# Side-chain swaps in a minibinder designed against SecB

Target, the gammaproteobacterial preprotein translocase subunit SecB: MADNFKLHPIQLLGIQVKELFIRVNGLYETQKSDEGRFQIGIGHSDFDINDSTIDIGLFVRIGQPEIIEEKDITTKFDLKIHLLAKFTVDQERFPMDKLEHWAEHNAPLILYPYIREHVHALTIRAGIAPILLPLMEIPTISVKGNRGEIGDRGK

Starting design, an 84-residue minibinder: QEEEEEEEEEEDNEFLIFRMRFKHGGWYYTIILAYPIPPGGNGNLTEEELEEIKKEMYSLRREMIEMFSEEEEEEEEEEEEEEQ

A model of the two together, with the target as the first chain:
Amino acid sequence: MADNFKLHPIQLLGIQVKELFIRVNGLYETQKSDEGRFQIGIGHSDFDINDSTIDIGLFVRIGQPEIIEEKDITTKFDLKIHLLAKFTVDQERFPMDKLEHWAEHNAPLILYPYIREHVHALTIRAGIAPILLPLMEIPTISVKGNRGEIGDRGK
Amino acid sequence: QEEEEEEEEEEDNEFLIFRMRFKHGGWYYTIILAYPIPPGGNGNLTEEELEEIKKEMYSLRREMIEMFSEEEEEEEEEEEEEEQ
């Protein structure tokens, strides 16, 4: 009985909110933004063997928060959120050759509820219609190890 | 015909999903942009629309790199230990 009650070998040590941003650009009828458009960035670090930790980053953007000039703003609101999470990994209990897969597929699912709650809370606080991010069908990521698009991207 | 122009209830826009993957500074990234397709649309985009999306994706990539890689840049020296 007690042996089936062990903690998972990967634990969320903490979440750092790096940025919470919302800007309301006018009353709801000025221009219809693509309030359905959103962007998500997900990243993970290499495993830190000395600390037995891995970092996961999650970034969400709605609207065009980068646009500063008022005459160019066409959205009802703009929002961005940046979270950085640190997980500990028990190297003796977790198959370490599966860690990258976990970071790409499981960690985002663990962190999504936090992002969804932040978006919901920010929209409520800003006095606009509350938004709950949709569940997304994120395609399975078939990765070739650590290869990004390096070539002509210039880094 | 009743015109329920303010009803996004039936909603659920279909989305075009644009994805980019890259690695920089010891981090592995996936960027997703979900671009809604208007009701009744077929998802075809003009060349100008595609170009704007591409610019947006690269802007997002740059922002992600600045947010995350700055904190993990020292890892470079140990990547060679991978012995593959």

The site centres on SecB's strand from F38 to S45 and the adjacent sheet face, including G57, F59, R61, H82 and L84. The binder's second strand pairs with the target strand through backbone hydrogen bonds, while its helix lies across the sheet. All structures and binding changes described here are computational predictions, not experimental observations.

Each round applies swaps to the working design, the best binder so far, and is judged against it.

## Round 1: R61F and E63G

With R61F and E63G, the design ranks worse. Binder R61 has no stable partner, but E63 forms salt bridges with target R61 and K80 and rests against target F59. Glycine gives up that side chain and may loosen the helix. The variant has no reliably modelled complex, so the cause is uncertain, and the starting design stays.

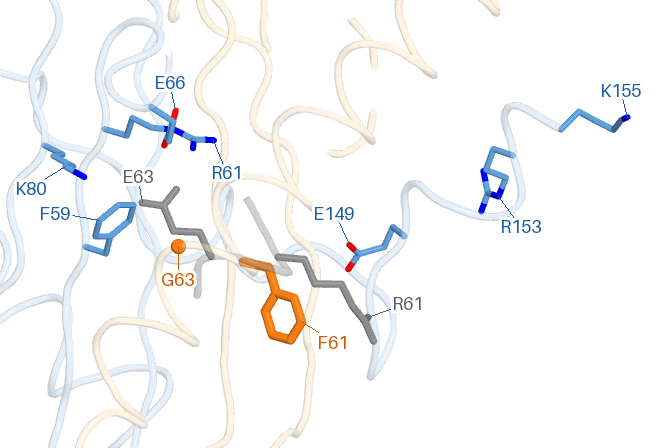
E63G and R61F near target F59, R61, E66 and K80, with old side chains gray, new ones orange and target residues blue. Only one of the repeated predictions is pictured each time, with dashes for its possible hydrogen bonds; a bond that most other predictions lack is treated as absent in the text.

## Round 2: F22I, R61Y and M64Q

Combining F22I, R61Y and M64Q underperforms in silico and is dropped. Of the original residues, only M64 steadily touches SecB, at G41 and I42. Polar glutamine may suit that nonpolar patch poorly, but no dependable pose emerges to support this.

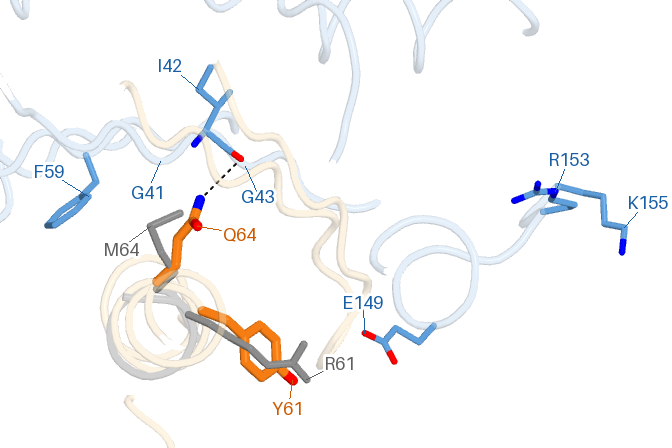
M64Q and R61Y with target G41, I42, G43 and F59.

## Round 3: R21F and T30E

Predicted affinity falls with R21F and T30E. Binder R21 only grazes the target, whereas T30 makes a backbone hydrogen bond with target I42. Glutamate favors strands less than threonine does, which could disturb the pairing, though the model cannot place this variant with confidence. Neither swap is kept.

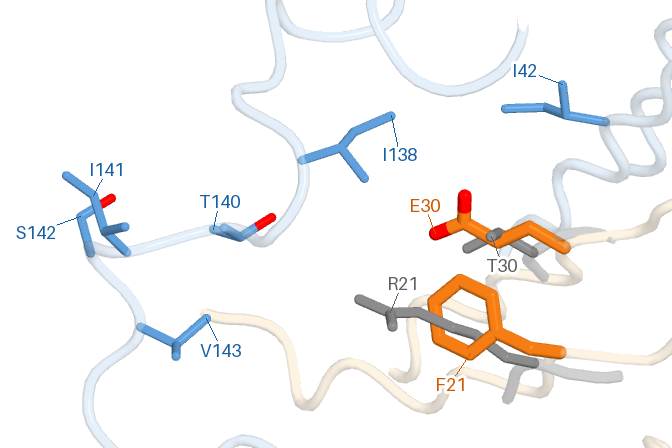
R21F and T30E with target I42, I138, T140 and I141.

## Round 4: I32F and L60I

Together, I32F and L60I are expected to enhance affinity, and both enter the working design. Binder F32 retains the backbone bond to target I40 and extends its packing from target I138 to I141. Binder I60 meets target Q39, F59 and R61, as leucine did. The ring's greater hydrophobic reach is a plausible explanation, but the swaps arrive together and the pose shifts, adding a salt bridge between binder E52 and target R37.

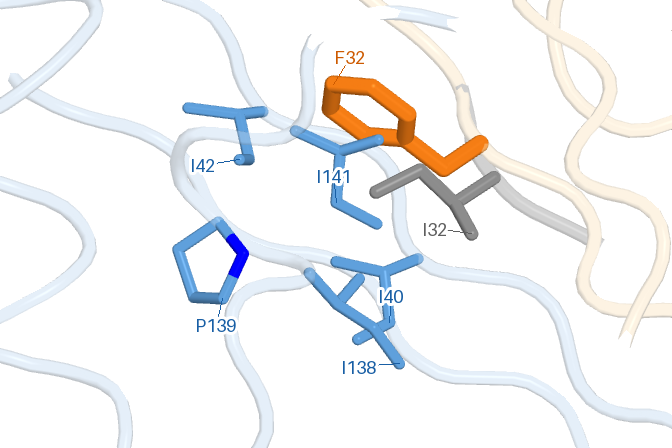
I32F with target I40, I42, I138, P139 and I141.

## Round 5: F68Q

On its own, F68Q is expected to reduce affinity. Binder F68 sits against target G57, L83 and L84, where glutamine finds no lasting contact, and the pose moves. Because glycine has no side chain, G57 probably leaves a hollow that a flat ring fills well. F68 is retained.

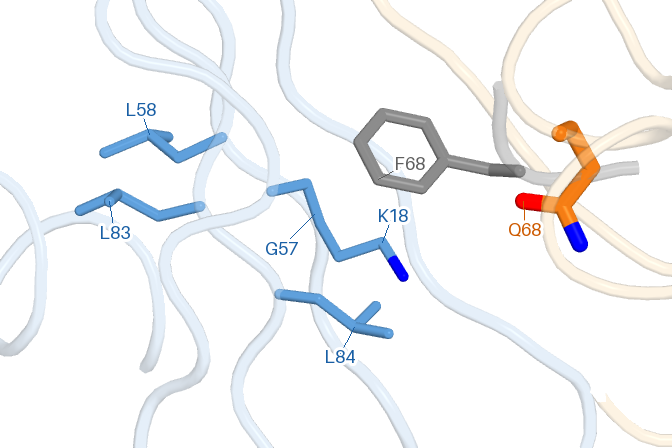
F68Q with target K18, G57, L58, L83 and L84.

## Round 6: F15Y, R19V and M67A

F15Y, R19V and M67A leave predicted affinity essentially unchanged and are not adopted. Binder Y15 lies against target F38 as phenylalanine did, and position 19 stays peripheral. Alanine gives up M67's packing against target K18 and most of its contact with H82, suggesting that these are dispensable unless the other swaps compensate.

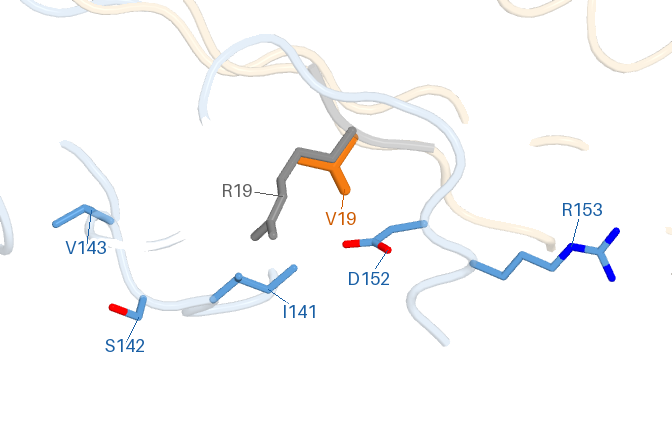
R19V with target I141, S142, V143, D152 and R153.

## Round 7: I17L and M64L

The I17L and M64L variant ranks far worse and is discarded. Beforehand, binder I17 touches target I141, and M64 covers target G41, I42 and F59. Both swaps preserve hydrophobicity, so shape may be the difficulty. With no credible pose, the contacts cannot explain so large a drop.

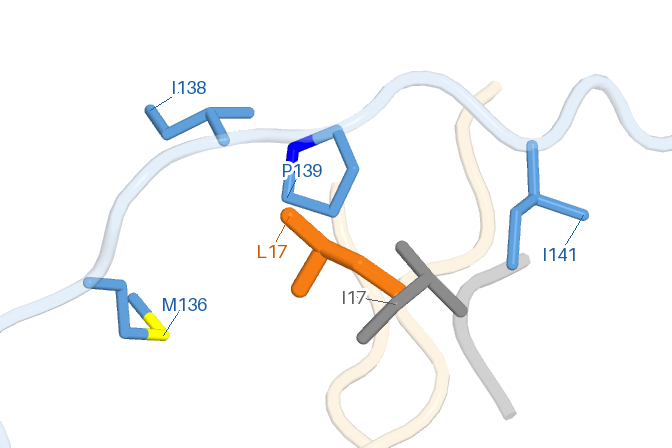
I17L with target M136, I138, P139 and I141.

## Round 8: I31P and F32P

Predicted affinity falls sharply with I31P and F32P, and the working design stands. Binder I31 only brushes the target, but F32 hydrogen-bonds to the backbone of target I40 and packs against I138 and I141. Proline lacks an amide hydrogen and distorts strands, so consecutive prolines probably break the pairing. No reliable complex is predicted.

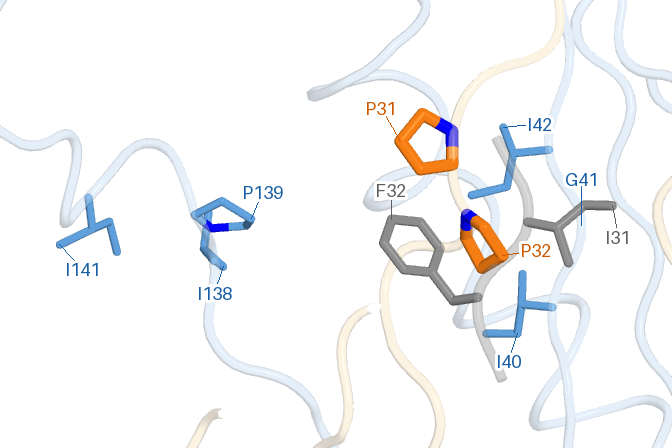
F32P and I31P with target I40, G41, I42, I138 and I141.

## Round 9: Y28T

Y28T outperforms the working design in silico and is carried forward. Threonine keeps both the backbone bond and the packing with target H44, while giving up tyrosine's hydrogen bond to target D46. Elsewhere, binder R21 gains a salt bridge to target E100. The large ring is evidently unnecessary in the model, and a compact polar residue may let the strand settle better.

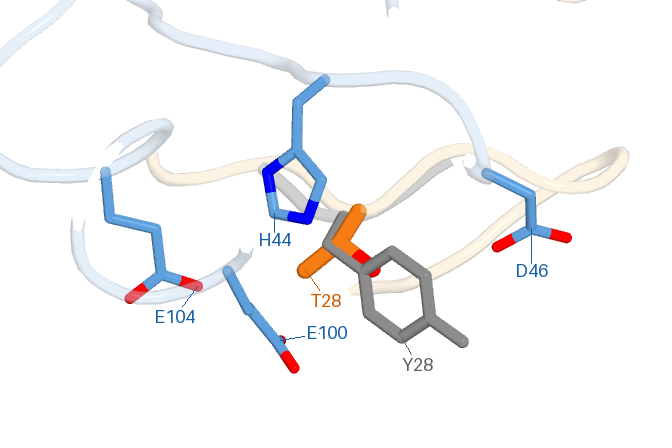
Y28T with target H44, D46, E100 and E104.

## Round 10: E8V and F32I

Introducing E8V and F32I is expected to reduce affinity, so neither stays. Binder position 8 has no steady contact in either form. Isoleucine at 32 keeps the backbone bond and packing with target I40 but loses the ring's contacts with target P139 and I141, and the pose shifts. This supports the reading of round 4, although an effect of E8V cannot be excluded.

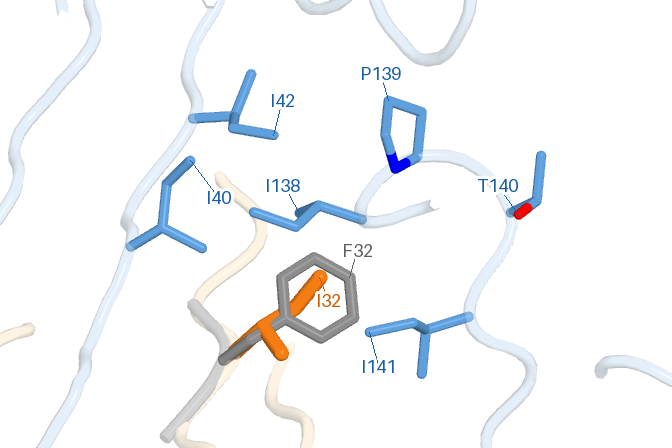
F32I with target I40, I42, I138, P139 and I141.

## Round 11: E56Q, E63P and F68N

With E56Q, E63P and F68N, the design ranks far worse and is set aside. Binder Q56 replaces a salt bridge to target R37 with a hydrogen bond. P63 loses the salt bridges to target R61 and K80 and may kink the helix, while N68 only skims target H82 and L84. The pose shifts, and the large decline could reflect all these losses together.

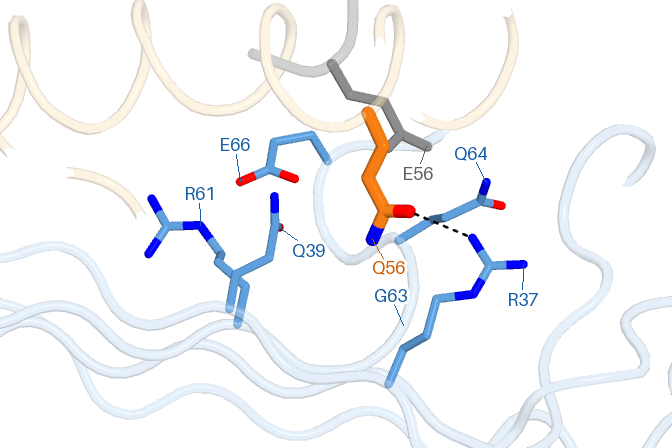
E56Q with target R37, Q39, R61, Q64 and E66.

## Round 12: E14G, E63S and F68L

The combination of E14G, E63S and F68L underperforms in silico and is not kept. Binder position 14 remains without a partner. In the altered pose, neither S63 nor L68 holds a steady contact, so the salt bridges to target R61 and K80 and the packing over G57 disappear. Hydrophobicity alone may be insufficient at 68, though E63S confounds the comparison.

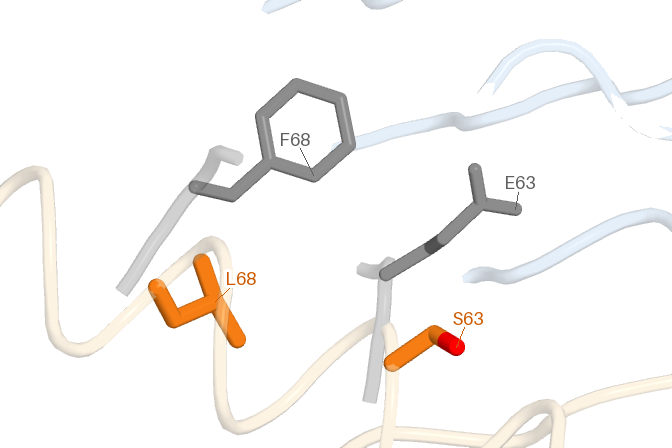
F68L and E63S, with the old binder overlaid on the new pose and no target residue near enough to draw.

## Round 13: F15Y, R21N and I60L

Predicted affinity falls after F15Y, R21N and I60L, leaving the working design unchanged. Binder Y15 picks up target F38, and L60 has the same partners as isoleucine. N21, however, loses arginine's salt bridges to target E100 and E104. That lost charge pairing may contribute, as may the accompanying change of pose.

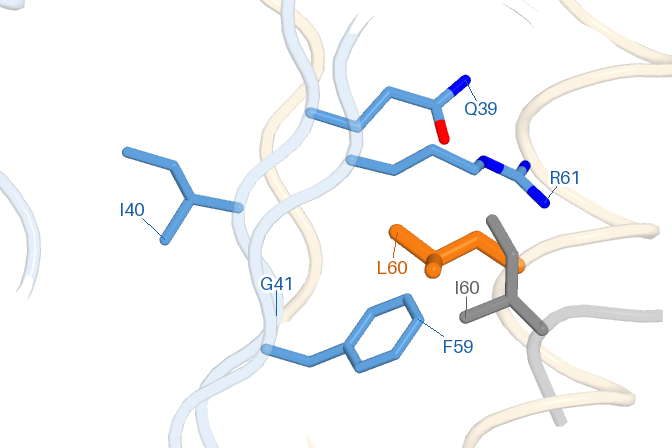
I60L with target Q39, I40, G41, F59 and R61.

## Round 14: Y35R and E63F

Y35R with E63F is expected to reduce affinity greatly, and both are rejected. Binder Y35 lies along target R37, where arginine would bring like charges together. Phenylalanine at 63 cannot pair with target R61 and K80 as glutamate does. Both explanations are inferences, since the variant yields no trustworthy pose.

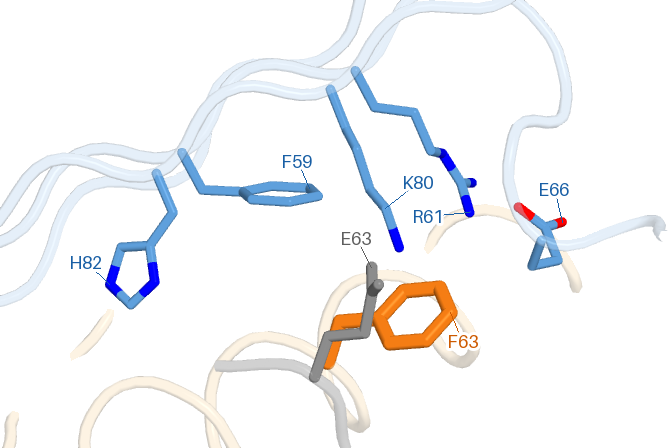
E63F with target F59, R61, E66, K80 and H82.

## Round 15: T28N, A34F and F68Y

Predicted affinity rises with T28N, A34F and F68Y, and all three join the working design. Binder N28 preserves threonine's contacts with target H44. F34 keeps the backbone bond to target F38 and adds packing against F38 and I40. Y68 retains the ring's contacts while hydrogen-bonding to target H82 and the backbone of L58 and L83. Both aromatic swaps plausibly help by adding to existing interactions, but their shares cannot be separated.

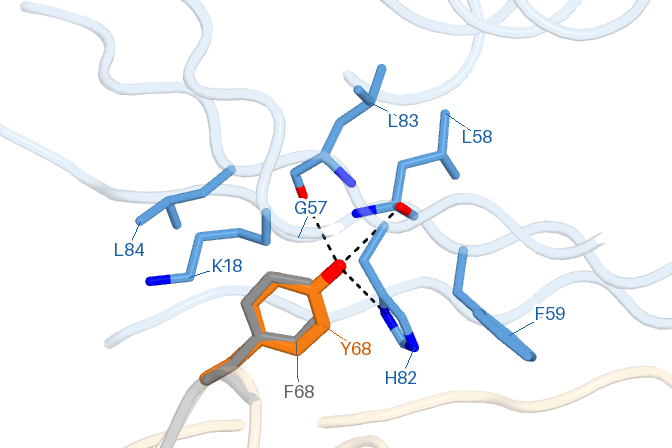
F68Y with target K18, G57, L58, F59, H82, L83 and L84.

## Round 16: I60F and M64V

The design with I60F and M64V ranks better, and both swaps are kept. Binder F60 adds target I40 and V60 to its contacts with Q39, F59 and R61. The smaller V64 leaves target G41 and I42 but still touches F59. As the pose shifts, binder I31 meets target G41 and F59, and binder Y29 also reaches F59. Shrinking one side chain may make room for the larger ring and tighter packing nearby.

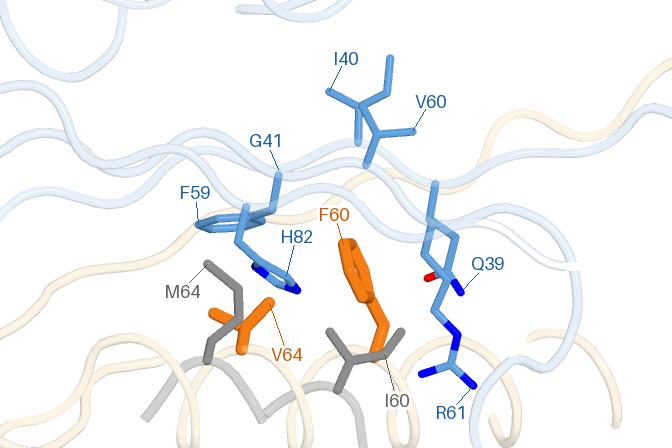
I60F and M64V with target Q39, I40, G41, F59, V60 and R61.

## Final design

The best design overall comes from round 16 and differs from the start by Y28N, I32F, A34F, L60F, M64V and F68Y. It ranks far better than the starting design, and its interface is predicted with confidence.

Final sequence: QEEEEEEEEEEDNEFLIFRMRFKHGGWNYTIFLFYPIPPGGNGNLTEEELEEIKKEMYSFRREVIEMYSEEEEEEEEEEEEEEQ

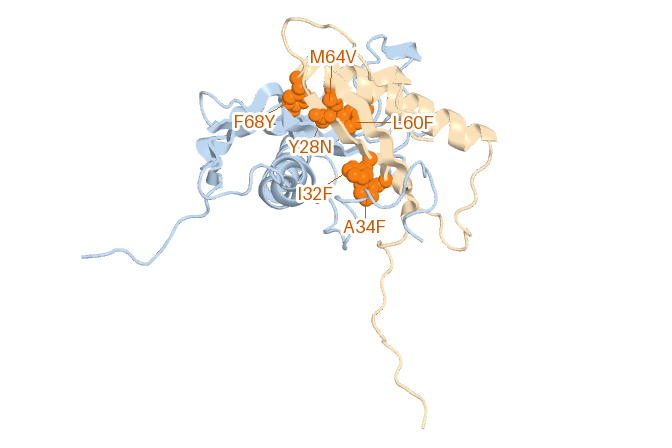
The whole final complex, with the target pale blue, the binder pale orange and side chains that differ from the start as orange spheres.

## What the predictions favor against SecB

The predictions favor an unbroken binder strand, with positions 26, 28, 30, 32 and 34 pairing with the backbone of target D46, H44, I42, I40 and F38. A compact polar side chain suffices at 28. Phenylalanine features in the gains at 32 and 34, although F32's side-chain contacts do not persist in the final pose. Binder W27 packs against the target around G43 and L84 but is never varied.

On the binder helix, the preferred arrangement is phenylalanine at 60, valine at 64 beside target F59, and an aromatic ring at 68 over target G57. Tyrosine there also reaches target H82 and the L83 backbone through hydrogen bonds. Binder glutamates at 52 and 56 complement target R37, and E63 complements target R61. Every variant replacing E63 ranks worse, though each carries other swaps.

The predictions argue against prolines in the pairing strand or helix, a positive charge facing target R37, removal of the helix's paired glutamates, and loss of the ring at 68. Only Y28T and F68Q are tested alone, so the other preferences rest on combined swaps and their modelled contacts.